# Side-chain swaps in a minibinder for a Penicillium AA1-like domain-containing protein

The target is an AA1-like domain-containing protein from Penicillium.

Target sequence: MQLTNLLPFLGLATALPATNNLANSNTITQEIAWNVSNFKLGCSSGGCYYDFNITGNGNNYTPKFSTHCKGAENKKVYCDDKNITTTVVPSGNPLWTVDVTHRWTTYLDAEHHDLATWYQEGAKNVTVVDHKPFNFTMKPTEEYGVA

Starting binder: MSILDKIEKLAKELIKEQKNPEARQFFKDMLTIVLLLKGRGSANLERQAKLFGKQLKKGREIREAFDDASEAVKEKVASFFEAAEELNRELKAQ

Folding the sequences together gives this model.
């Protein structure tokens, strides 16, 4: 039995009992990537504020998204798409940590009686030059569901 | 049918068939973990496997929650645990 990751690894490729038909190439779930563009962060006497666009590519299980996020440092912020939240905090000048969460819901059953809420969470440390925009990629490192 | 598919199917049926809220919540929790193990974009399969084992242990600790059910449903609970224990052994062997 090997569940091969992807992402997470159960065996060598995909999440089936490891020694049987764990078909890495046949059942590989597309890896989730989040692309941040035009990230800029600037500071004034009132604090530091950021602004960026972010897209997530999605796969068969995770919906794709494209949204805009802006807010003040240290505060959890809903982006324009309320399924996306972010927190941007200083992590040692000139480093900042950008934390992003993607939340969505699905039905657990065909009769639509039970819901699960899913979360993908990731963080990346980035080097910031005051007010200078830049692009970067990041990916979730945690995923869980609440039903 | 894979062991994951079997556990998923049993969990979905047992969610509908259990009257006890703790039992229903247990099967819902197990279902979410099974869906993550089936590759729902999870980035940390080792953590999901550990969570599966932890939830399975909780299920063994709350066995009285499954008593408010028909004998047929109780047999399904037994089948669920048999399959879940098999999967747990396989996950630990990795």

Every structure and binding effect described here is a computer prediction, not a measurement.

## S42E/A43P

Consider S42E/A43P: relative to the starting binder, predicted affinity is lowered. Binder S42 only grazes target E143, and glutamate brings a like charge near it. Binder A43, in helix 3, rests on target T141, while proline keeps no steady contact and the pose shifts. Repulsion or a disturbed helix could be responsible, but the two swaps can't be separated.

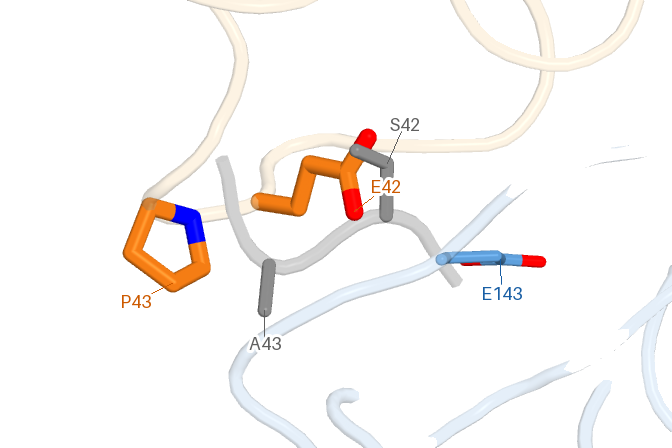
S42E/A43P near target E143, with the old binder laid onto the new pose, old side chains gray, new ones orange and target residues blue. Each close-up shows one of several predicted models, with close polar atoms joined by dashes; the text goes by what most predictions agree on, which may be fewer bonds.

## N44Q

Here's the deal with N44Q: predicted binding is about the same. In helix 3, binder N44 hardly reaches target T141 and E142. The longer glutamine packs on E142 and hydrogen-bonds to the E143 backbone, and binder R40 gains a salt bridge to E143. However, the shifted pose costs R40 its contact with target W118, and binder G39 its backbone hydrogen bond to target T29. Gains and losses seem to cancel.

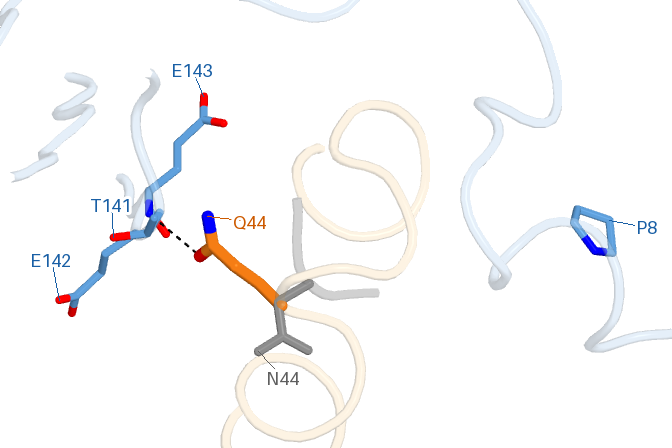
N44Q with target T141, E142 and E143.

## L4Y/L37Y/Q94S

L4Y/L37Y/Q94S is probably a far worse binder, going by the prediction. No reliable pose emerges. Binder L4 and L37 have no steady target contact, and terminal Q94 only brushes target M1, L3 and A18, so lost contacts explain little. Bulky tyrosines might upset the binder's own helix packing.

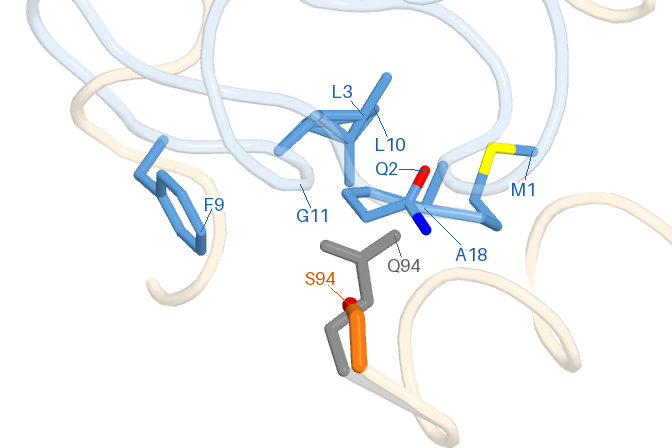
Q94S laid onto the earlier pose, near target M1, L3 and A18.

## Q55V

The predicted effect of Q55V on binding is detrimental. Neither side chain at this helix 3 position steadily touches the target, yet the pose shifts. Binder R40 leaves target Y61 and W118, and binder G39 loses its hydrogen bond to target T29. Valine suits helices less well than glutamine, which could account for an indirect effect.

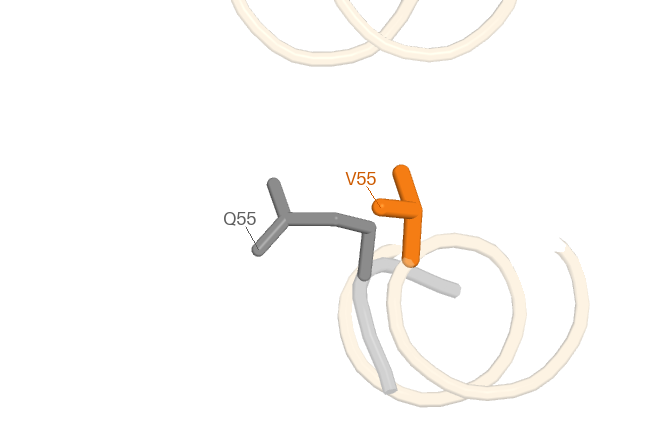
Q55V, with no target residue close enough to draw.

## Q25V/G41I

With Q25V/G41I, the binder is expected to bind far less tightly. Its placement becomes uncertain. Binder Q25, in helix 2, hydrogen-bonds to the backbone of target A147, which a valine side chain cannot do. Binder G41 sits in the loop after that helix, close to target E143, where a branched isoleucine may be awkward. Either swap could be the cause.

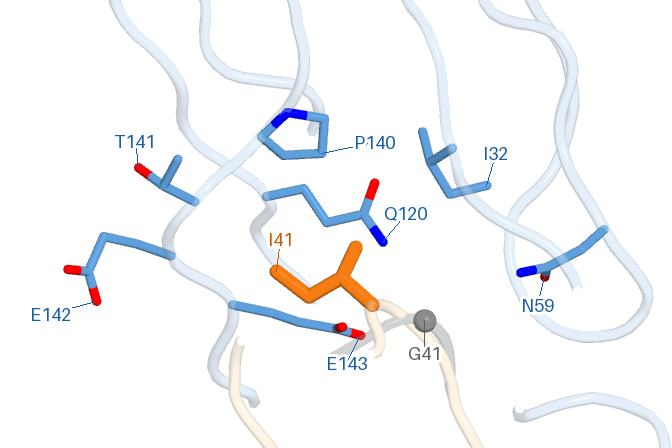
G41I with target I32, Q120 and P140 to E143.

## D29I

The D29I variant should, by prediction, bind far less tightly than the current lead, still the starting binder. Binder D29, in helix 2, only skims target A147, yet isoleucine leaves no dependable pose. The contacts don't explain so large a drop.

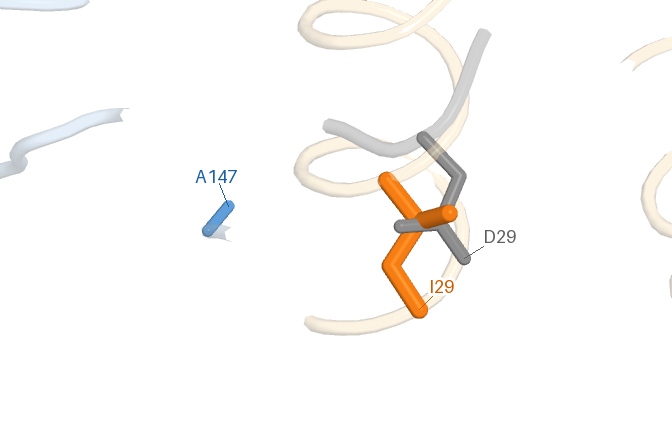
D29I beside target A147.

## T32V

Consider T32V: relative to the current lead, predicted affinity is raised. Binder T32, in helix 2, lies against target W118. Valine keeps that contact and also reaches target G145 as the pose adjusts. The side chains are nearly the same shape, so the likely benefit is replacing a hydroxyl with a methyl against a nonpolar surface. This variant becomes the current lead.

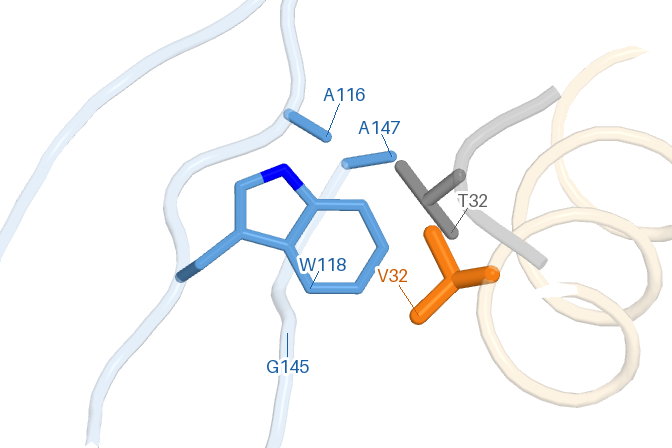
T32V with target A116, W118, G145 and A147.

## L36F/K38A

As for L36F/K38A, it is predicted to bind far worse. No convincing complex forms. Binder L36, in helix 2, nestles against target W118, E143 and Y144, while binder K38 has no steady partner. A rigid phenyl ring may not fit the leucine's space, though K38A could contribute too.

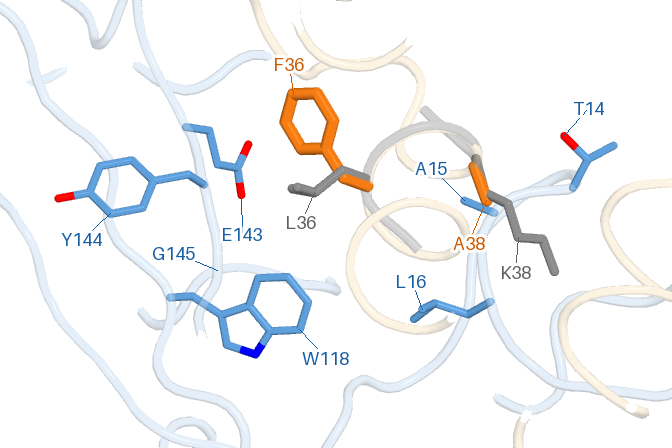
L36F/K38A laid onto the earlier pose, with target W118, E143 and Y144.

## G41L

G41L is probably a neutral change in predicted binding. The binder's loop glycine makes only glancing contact with target T29, E31 and I32. Leucine leans on target E143 in a shifted pose, apparently without a net benefit. The current lead keeps its glycine.

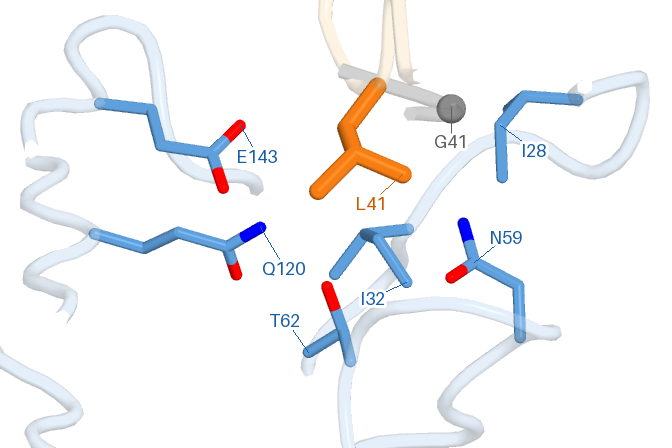
G41L with target I32, Q120 and E143, the old binder laid onto the new pose.

## L35I

The computed effect of L35I on binding is neutral. Binder L35, in helix 2, packs against target W118. Isoleucine does too, and also meets target Y61 as the pose moves. This aromatic patch seems to accept either aliphatic shape, and L35 stays.

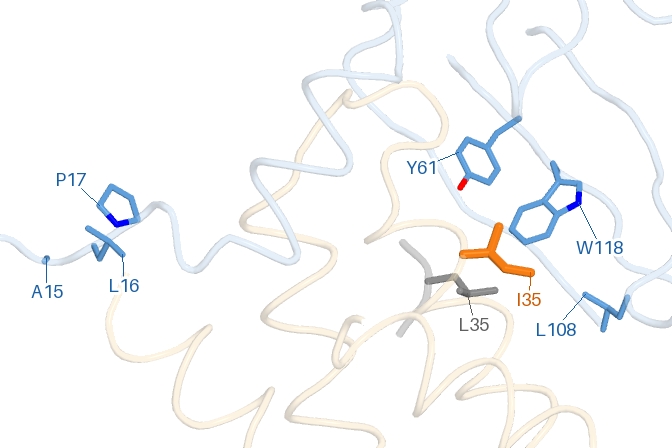
L35I with target Y61, L108 and W118.

## K28W/K38S/G39L

With K28W/K38S/G39L, the binder is expected to bind far less tightly. The model cannot place it with confidence. Binder K28 packs on target D114 and A147 and forms a salt bridge with D114, which tryptophan cannot replace. Binder K38 has no steady contact, and leucine at binder G39 may crowd the end of helix 2 near target Y61. The lost charge pair is a plausible cause, but it isn't isolated.

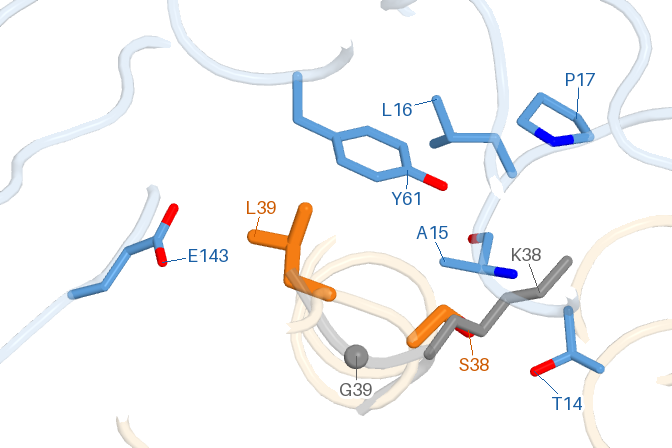
G39L and K38S laid onto the earlier pose, near target Y61 and E143.

## R40G/A43E/Q48H

The R40G/A43E/Q48H variant should bind more tightly than the current lead, according to the model. Binder R40 gives up its packing on target Y61, and binder K38 takes over that contact. Binder A43 barely meets target T141, and glutamate likewise only brushes K139 to T141. In helix 3, binder Q48 hydrogen-bonds to the target E143 backbone, whereas histidine both hydrogen-bonds to E143 and packs against it.

In the shifted pose, the backbones of binder G41 and S42 gain hydrogen bonds to target E143 and E31, respectively. Glycine at 40 may let the loop settle, but no swap can be credited alone. All three carry forward.

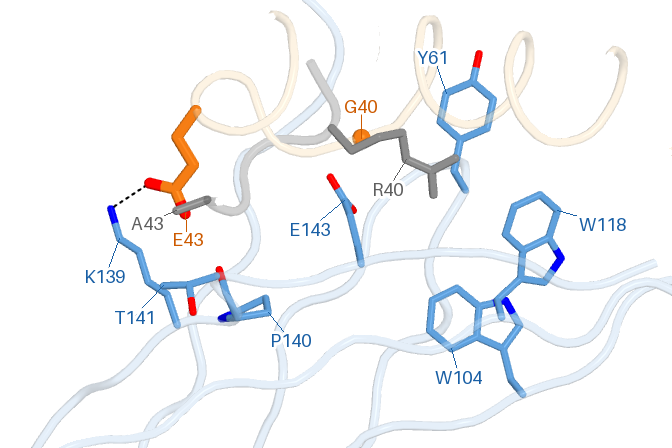
R40G and A43E with target Y61, K139, T141 and E143.

## K38E

Consider K38E: against the new lead, predicted affinity is lowered. Both lysine and glutamate at this helix 2 position pack on target Y61, so the contacts don't explain the difference. Lysine may suit the aromatic ring better, or a negative charge may be unwelcome near the target's acidic residues.

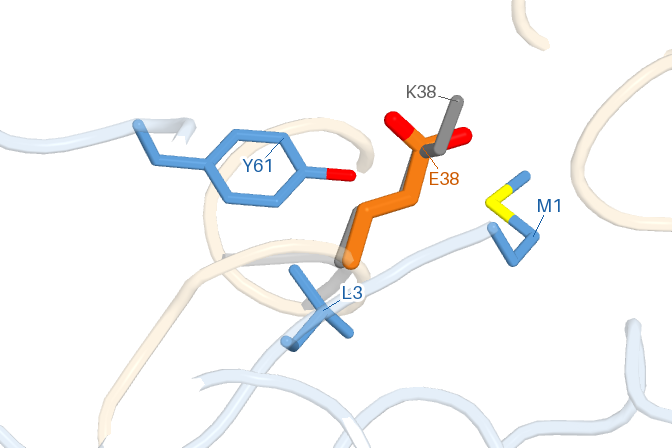
K38E with target M1, L3 and Y61.

## G41L/N44Q

Here's how G41L/N44Q comes out: it is predicted to bind better. Binder L41 keeps the glycine's backbone hydrogen bond to target E143 and adds packing on target I32, P140, T141 and E143. Binder N44 packs on and hydrogen-bonds to E143, while Q44 bonds to the T141 and E143 backbones and packs on T141 and E142. Binder R47 also gains a hydrogen bond to the E143 backbone. In exchange, binder L36 loses target Y144, and binder S42 loses target E31.

Each swap was neutral alone on an earlier lead. They may need each other, or the changes already made in and around the loop. Both carry forward.

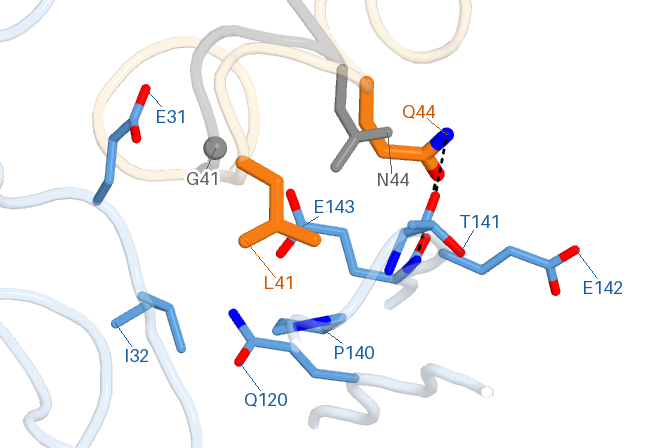
G41L/N44Q with target I32 and P140 to E143.

## K28A/D29N/L41E

K28A/D29N/L41E is probably a far worse binder, by the same prediction. No trustworthy pose remains. Alanine removes binder K28's salt bridge to target D114, and asparagine neutralizes binder D29, which only grazes target A147. Glutamate replaces binder L41's hydrophobic packing with a charge beside target E143. Any of these could matter.

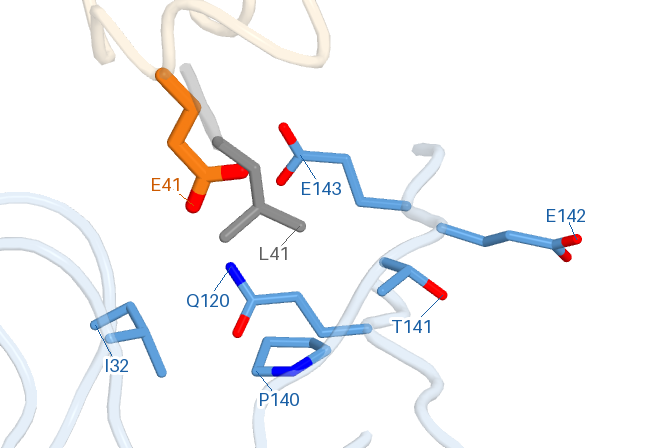
L41E laid onto the earlier pose, with target I32 and P140 to E143.

## K12R

The predicted effect of K12R on binding is neutral. Binder K12, in helix 1, scarcely touches target L108. Arginine hydrogen-bonds to the L108 backbone in a shifted pose, but that bond may gain little over one to water. K12 stays.

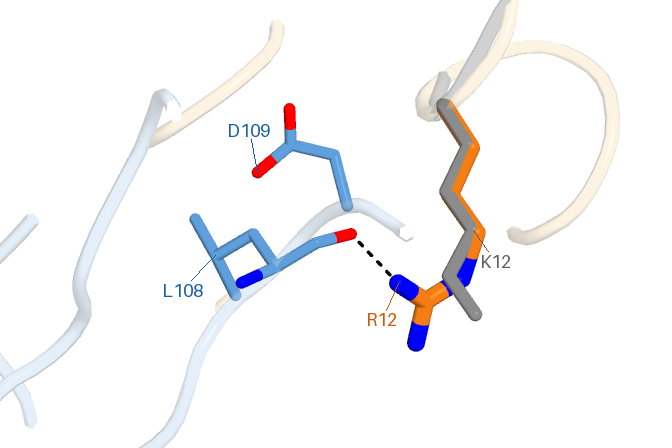
K12R with target L108 and D109.

## What this target wants

The best design carries T32V/R40G/G41L/A43E/N44Q/Q48H. It is predicted to bind far better than the starting binder, with a confidently modelled interface.

Final binder: MSILDKIEKLAKELIKEQKNPEARQFFKDMLVIVLLLKGGLSEQLERHAKLFGKQLKKGREIREAFDDASEAVKEKVASFFEAAEELNRELKAQ

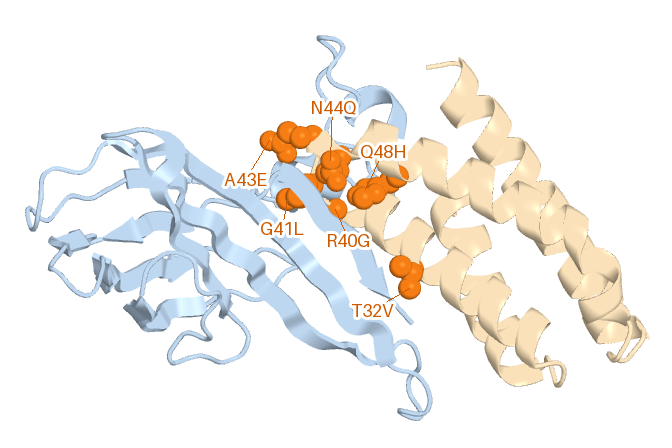
The final complex, with the target pale blue, the binder pale orange and changed side chains as orange spheres.

The predictions favor aliphatic side chains on helix 2. Binder V32, L35 and L36 cover target W118, with L31 on target L108. Valine beats threonine at 32, and isoleucine is tolerated at 35. Against target Y61, lysine is preferred to glutamate at binder position 38.

Along target P140 to E143, the predictions favor packing combined with hydrogen bonds, especially to the target's backbone. Binder L41, Q44, R47 and H48 supply these, in a design with glycine at 40.

Polar pairs complete the modelled interface. Binder K16 meets target E111, binder R24 and K28 meet target D114, and binder Q25 bonds to the target A147 backbone. Binder E43 pairs with target K139, although it also sits near the like charge of target E31.

The predictions argue against isoleucine at binder 29 and valine at 55, despite their minimal target contact. With less certainty, since these swaps came in groups, they also discourage losing binder K28 or Q25, an aromatic at 36, proline at 43, and acids at 41 or 42 beside target E143.